Client: The target is an archaeal YkgJ family cysteine cluster protein. Its site combines a loop and strand near the N-terminus with a second strand and a helix.

Target sequence: MPAGCPRGDLRVSIEWEPTPCLERGCSRCCRETEMPLAEEDIARLEALGEQRESFSIVLPDGSVRLQNDPATRACVFLDTDSADADAPGTCRVWDDRPEGCRIYPLVLDQLDQPFLDELCPHRDEFPTPPLGLRRRLVVLDDTVRAEARSRQDE

Starting minibinder, 80 residues: QPSRFLGDAEARARVAELLRDVRLKPKVERTLRAALEGEGSSIYAELHYAPGEDSTRPAHVSILLADDTEIDVPLEPLPQ

This is the structural model for those sequences.
């Protein structure tokens, strides 16, 4: 007769597995999001030889985001043959993507709670987000906001 | 299904409260105790509530330790 089975399981929290984005060549978020950048993201991209002024823009609130093409809205790193939002594309800096791109489609709602962005057409193909990924998202948001405030103090 | 993500200080307090009367597997218990007693260790938690319930007790809690260990504990009685 059980008095109550002992509970709990351990596992190591992991990053997303390879995503449906690569298999399908999906480019939706690269065309429809304005991805914030932490200074650590910028430094990583600069280490590849990319120029900060070419791939990023500082906004009036002090935050920094990826540059998007003004006509097509596509991220500057999107390799694509088409301006069509549904056209395939690949990220030419995939292995060194900004942290926010690694975490997407996990985003924060207006109450700062993690959820899978409805903008992503493949959101149902992702596993349940690991708790470590949710922590990374909150830490990223805090970092971006702190860096923006620091720029405003000048 | 409703859930709520908790930062370090709130997570520690809530986890201690929720698991006070829960029998944990021995390895889970040792791992969690070490993390909760560790000075300067951060933990995070996510509370998962049963849909449509007015319960103040979550059905499940997930805990993230500083070393990226994730602990998952169901809180409702297991089905027979």
């Amino acid at each position: 007769m059980p008095a109550g089975c002992p509970r709990g399981d351990l596992r190591v929290s992991i990053e997303w597995e390879p995503t449906p984005c690569l298999e399908r060549g999906c480019s939706r978020c690269c065309r429809e999001t304005e991805m914030p950048l932490a200074e650590e993201d910028i430094a990583r991209l600069e280490a590849l030889g990319e120029q900060r002024e070419s791939f990023s823009i500082v906004l009036p609130d002090g935050s920094v985001r990826l540059q998007n093409d003004p006509a097509t809205r596509a991220c500057v790193f999107l390799d694509t043959d088409s301006a069509d939002a549904d056209a395939p594309g690949t990220c030419r800096v995939w292995d060194d993507r900004p942290e926010g791109c690694r975490i997407y489609p996990l985003v924060l709602d207006q109450l700062d709670q993690p959820f899978l962005d409805e903008l992503c057409p493949h959101r149902d193909e992702f596993p349940t987000p690991p708790l470590g990924l949710r922590r990374r998202l909150v830490v990223l948001d805090d970092t971006v906001r702190a860096e923006a405030r620091s720029r405003q103090d000048e | 299904q409703p859930s709520r993500f908790l930062g370090d200080a709130e997570a520690r307090a809530r986890v201690a409260e929720l698991l006070r009367d829960v029998r944990l597997k021995p390895k889970v218990e040792r791992t969690l105790r070490a993390a909760l007693e560790g000075e300067g260790s951060s933990i995070y938690a996510e509370l998962h509530y049963a849909p449509g319930e007015d319960s103040t007790r979550p059905a499940h809690v997930s805990i993230l330790l500083a070393d990226d260990t994730e602990i998952d504990v169901p809180l409702e009685p297991l089905p027979q």

Consultant: All the structures and binding outcomes we discuss are computed, and none is measured. Each candidate is compared with the parent, the best design up to that point.

Client: Take D68V. The binder's Asp68 pairs backbones with target Ser13 and forms a salt bridge with Arg135.

Consultant: It comes out behind in the prediction, with no reliable bound arrangement. Valine can still pair backbones, so losing the carboxylate is the likelier cause.

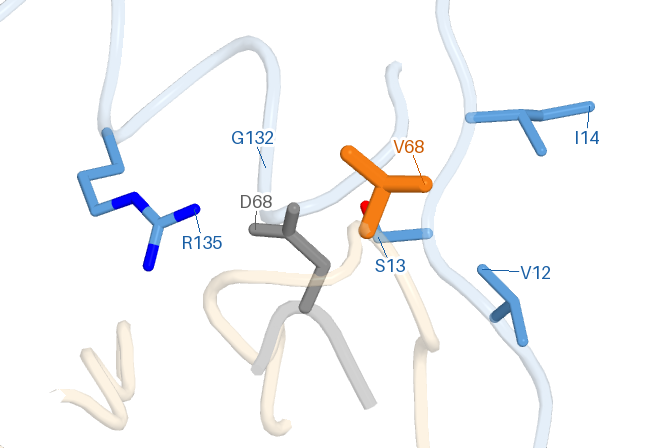
D68V is overlaid on the parent's pose near target Ser13 and Arg135, with the old side chain gray, the new one orange and target residues blue. Throughout, dashed lines are the polar contacts of just the one model drawn; some don't hold up in repeat predictions, and the text doesn't count them.

Client: What about V28Y+T69Y? Both binder residues touch target Leu10, and Val28 also meets target Gly8 and Asp9.

Consultant: Computed binding goes down, and the binder's placement becomes uncertain. Aromatic rings may crowd the space around Leu10, though neither substitution can be singled out.

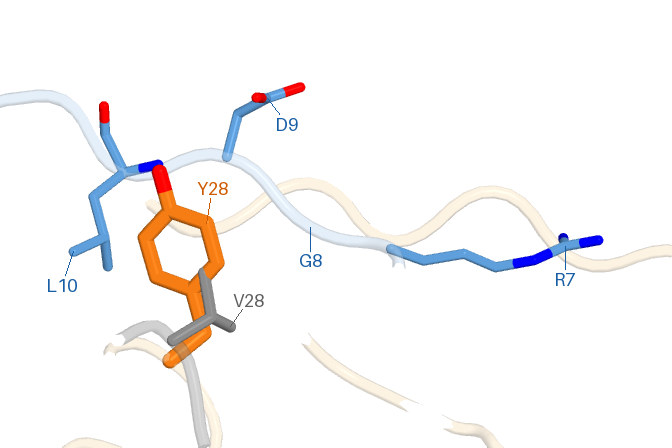
V28Y is overlaid on the parent's pose beside target Gly8, Asp9 and Leu10.

Client: And P2R+S62E? The binder's Pro2 has no consistent target contact, while Ser62 grazes target Leu131.

Consultant: This pair is expected to enhance affinity and becomes the parent. Glu62 rests against Leu131 and forms a salt bridge with target Arg11, while Arg2 finds no lasting partner. That points to the new acid, although the two changes are not separated.

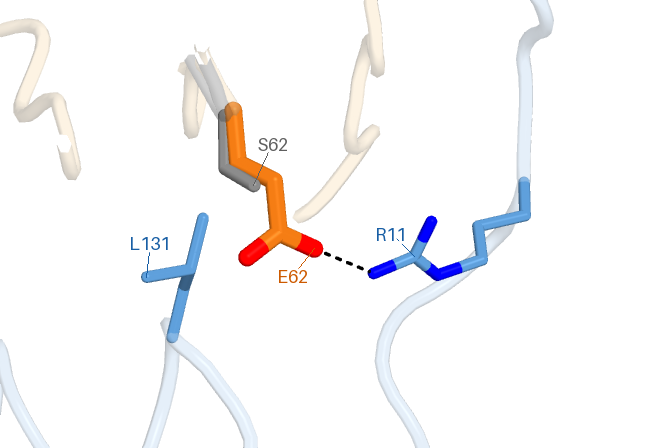
S62E is shown with target Arg11 and Leu131.

Client: How does V73Q+P74Q fare? Binder Val73 brushes target Arg7 and Gly8, and Pro74 lies against Arg7, making a backbone hydrogen bond to it.

Consultant: It falls far behind in the prediction, without a convincing complex. Proline restricts the backbone and valine favors strands, so two glutamines may loosen this end of the binder's fourth strand.

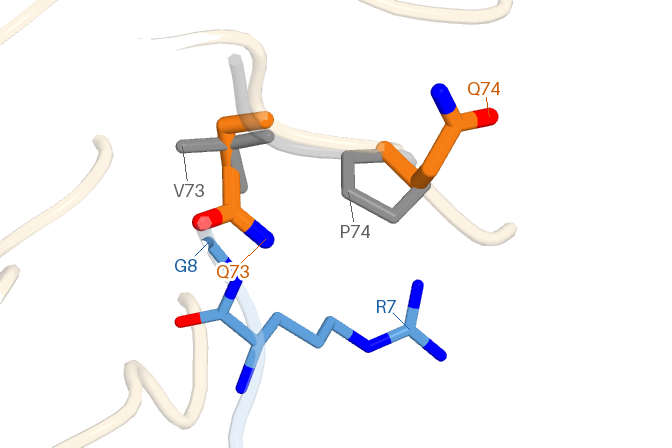
V73Q+P74Q is overlaid on the parent's pose near target Arg7 and Gly8.

Client: What does Y44F do? The binder's Tyr44 leans on Arg135 in the target helix.

Consultant: On this parent, computed binding drops sharply, and no dependable pose emerges. Only a hydroxyl is removed, and the contacts do not explain the loss.

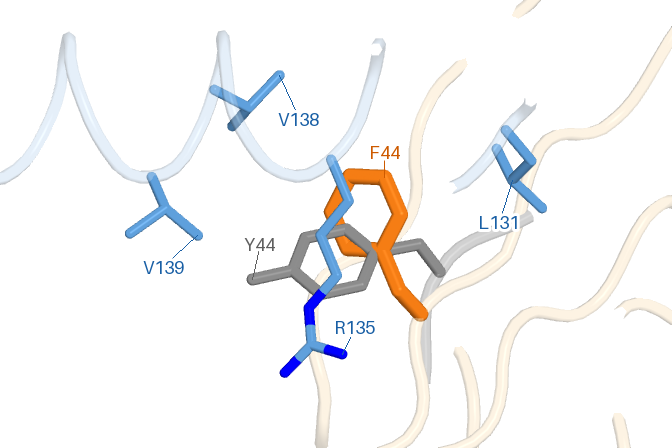
Y44F is shown with target Leu131, Arg135, Val138 and Val139.

Client: And D72N? Binder Asp72 shares a backbone hydrogen bond with target Asp9.

Consultant: The candidate is much less likely to bind, by the model, which cannot place it confidently. Asparagine keeps the shape but drops the charge. Asp72 bridges to target Arg11 in the starting design, though not in this parent, so attraction to that arginine may matter.

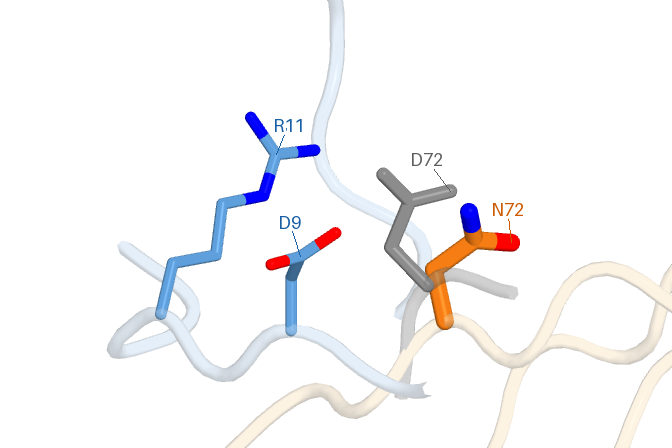
D72N is shown beside target Asp9 and Arg11.

Client: What happens with I71S, where the binder's isoleucine sits against target Leu10?

Consultant: The modelled interface deteriorates badly, leaving no clear docking. Small, polar serine probably cannot bury the leucine as isoleucine does.

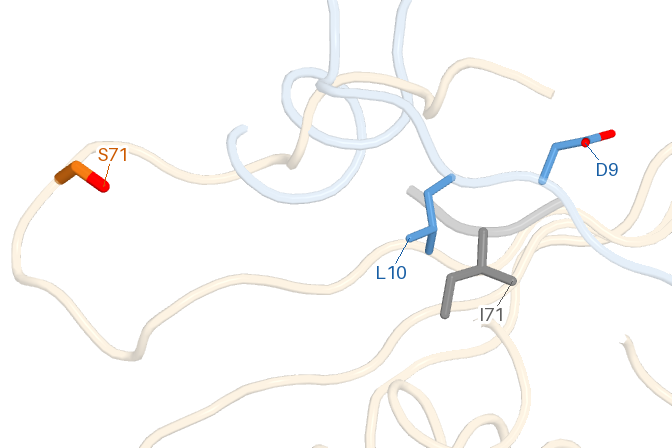
I71S is overlaid on the parent's pose by target Asp9 and Leu10.

Client: Consider R23V. Binder Arg23 hydrogen-bonds to the backbone of target Gly4, touches Pro6 and pairs backbones with Arg7.

Consultant: Computed binding goes up greatly, making this the parent. Val23 gives up the Gly4 bond but keeps the other contacts. A compact, neutral side chain may better suit a target loop containing proline and arginine.

Distant contacts shift too. Binder Ser3 replaces Phe5 in bonding to target Gln113, and Phe5 leaves target Leu131 and Arg134. Meanwhile, binder Tyr44 reaches Leu131, and Glu62 adds a salt bridge to Arg134.

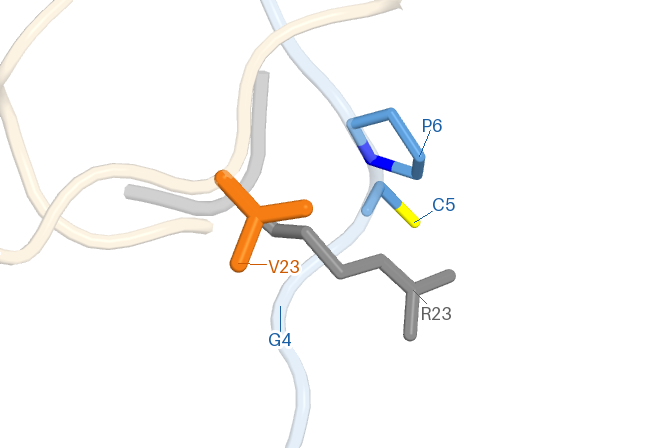
R23V is shown with target Gly4, Cys5 and Pro6.

Client: What about Y44F on this parent, where Tyr44 touches both target Leu131 and Arg135?

Consultant: Here it comes out ahead in the prediction and is carried forward. Phe44 keeps both contacts and adds target Val138, while binder Glu46 loses touch with Leu131. The less polar ring plausibly suits this hydrophobic patch, but only in context: the two parents given Y44F differ just by R23V, which may alter how the ring is seated.

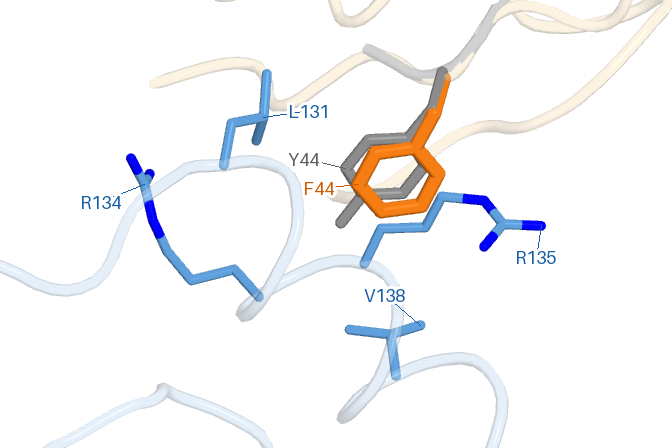
Y44F is shown among target Leu131, Arg134, Arg135 and Val138.

Client: And E70Q+P79Y? Binder Glu70 pairs backbones and charges with target Arg11, and both touches and hydrogen-bonds Ser13 and Leu131. Binder Pro79 has no regular partner.

Consultant: The pair is expected to reduce affinity severely, and its bound position is unresolved. Neutralizing the well-connected Glu70 is the likelier cause, but P79Y may contribute.

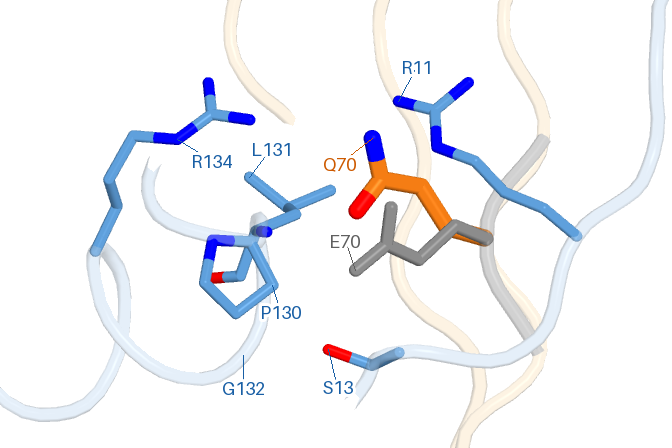
E70Q is overlaid on the parent's pose near target Arg11, Ser13 and Leu131.

Client: How about F44Y+E62Q? Binder Phe44 contacts target Leu131, Arg135 and Val138, and Glu62 bridges to target Arg11 and Arg134.

Consultant: Computed binding goes down steeply. Tyr44 loses Val138, and Gln62 trades both salt bridges for a hydrogen bond to Arg134 and contact with Leu131, which binder Glu46 also touches again. Restoring tyrosine undoes a more moderate gain, so the lost charge probably adds to the damage.

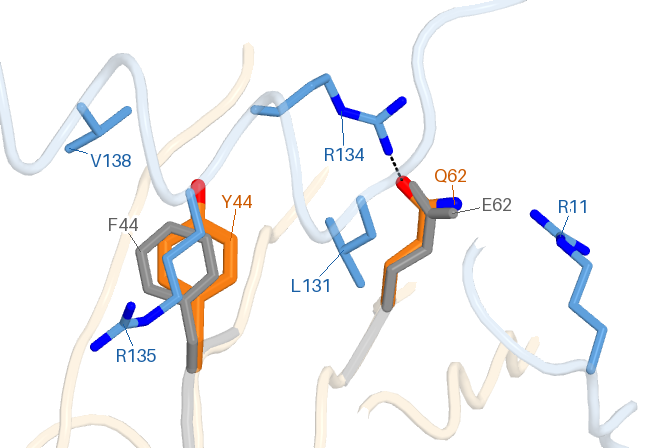
F44Y+E62Q is shown with target Arg11, Leu131, Arg134, Arg135 and Val138.

Client: What of D68Y? In this parent, Asp68 only pairs backbones with target Ser13.

Consultant: It comes out far behind in the prediction, with no trustworthy pose. Since valine also loses here, a small acid may be preferred near target Arg135, even without a steady salt bridge.

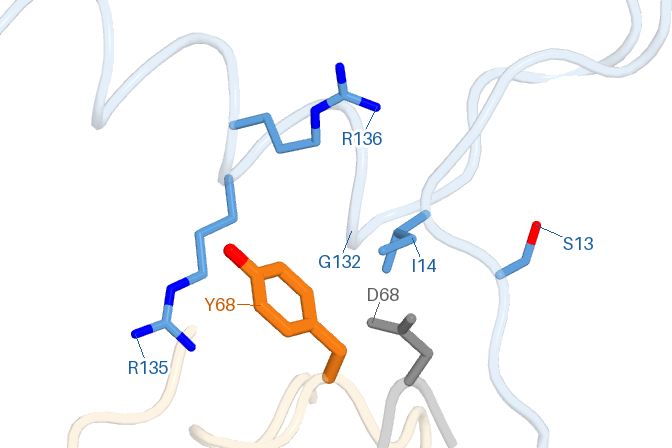
D68Y is shown near target Ser13, Arg135 and Arg136.

Client: And E70I alone, at the binder glutamate that engages target Arg11, Ser13 and Leu131?

Consultant: By the model, binding is far less likely, and no settled complex appears. Isoleucine suits strands but offers neither charge nor side-chain hydrogen bonds. Together with the glutamine candidate, this suggests the carboxylate matters.

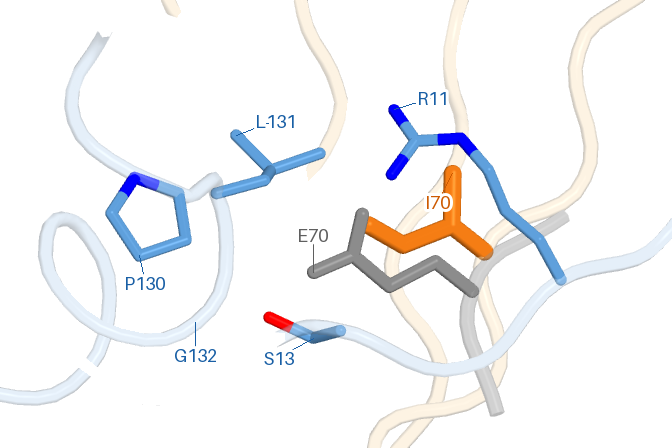
E70I is shown with target Arg11, Ser13 and Leu131.

Client: Consider K25D+P74D. Binder Lys25 lies along target Pro6, Arg7 and Gly8, bonds to that loop's backbone and forms a salt bridge with Asp9. Binder Pro74 meets Arg7.

Consultant: The modelled interface deteriorates greatly, and the placement is unreliable. Asp25 may repel target Asp9, or removing proline may loosen the binder's strand. This pair cannot distinguish the two.

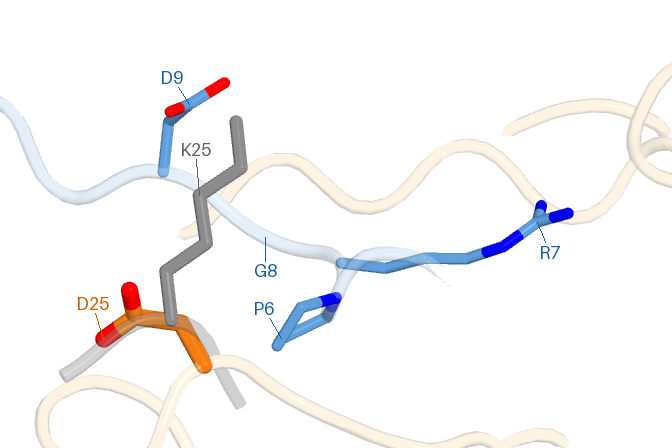
K25D is shown beside target Pro6, Arg7, Gly8 and Asp9.

Client: What if that lysine, with its loop contacts and salt bridge, changes alone through K25S?

Consultant: Computed binding is about unchanged, and the parent keeps lysine. Ser25 loses the packing and salt bridge but retains hydrogen bonds to the backbones of target Arg7 and Gly8. Those bonds may be this position's main contribution.

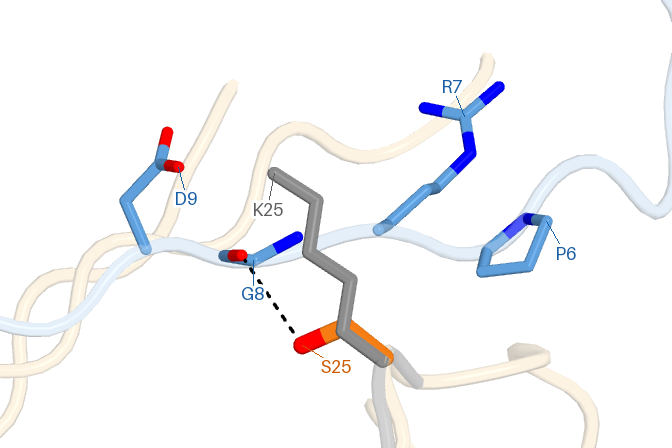
K25S is shown beside target Pro6, Arg7, Gly8 and Asp9.

Client: And L24Y? The binder's Leu24 makes only glancing contact with target Pro6 and Arg7.

Consultant: It is expected to reduce affinity markedly, with no well-defined complex. Such light contacts do not explain that, though tyrosine might distort the binder's own loop.

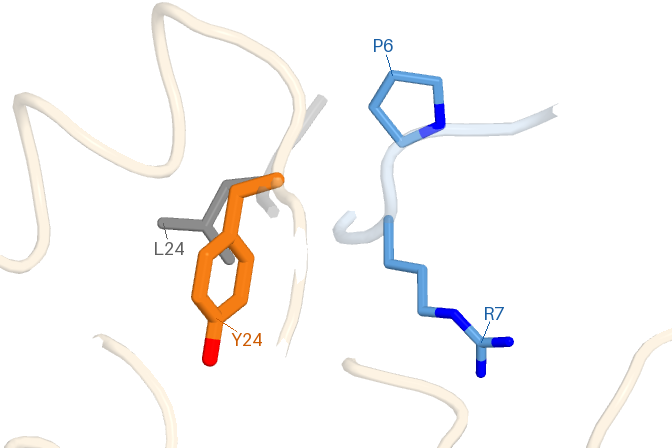
L24Y is shown near target Pro6 and Arg7.

Client: Which design ranks highest overall?

Consultant: The one carrying P2R+R23V+Y44F+S62E, which comes out far ahead of the start in the prediction and has a confidently modelled interface.

Its sequence: QRSRFLGDAEARARVAELLRDVVLKPKVERTLRAALEGEGSSIFAELHYAPGEDSTRPAHVEILLADDTEIDVPLEPLPQ

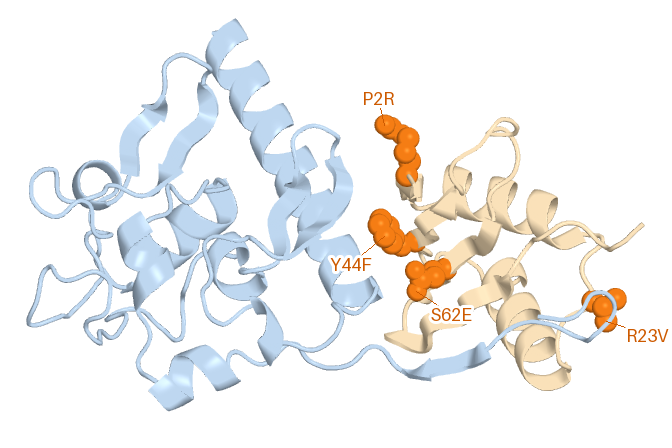
The whole final complex shows the target in pale blue, the binder in pale orange and side chains that differ from the start as orange spheres.

Client: So what does this target want from a binder?

Consultant: The predictions favor a binder strand pairing with target Asp9, Arg11 and Ser13, with acids at binder positions 68, 70 and 72. Binder Glu62 and Glu46 add salt bridges to this arginine-rich surface.

They also favor hydrophobic cover: binder Ile71 and Val28 around target Leu10, and binder Phe44 and Leu64 on the target helix, with phenylalanine preferred only alongside Val23. At the target's N-terminal loop, they favor that compact valine and preserved backbone hydrogen bonds, with either lysine or serine at binder position 25.

By the model, avoid removing the binder's acids at 68, 70 and 72, making position 71 small and polar, or putting tyrosine at 24. Neutralizing Glu62, replacing Pro74 and adding bulk at 28 and 69 also look unfavorable, though that evidence comes from paired substitutions.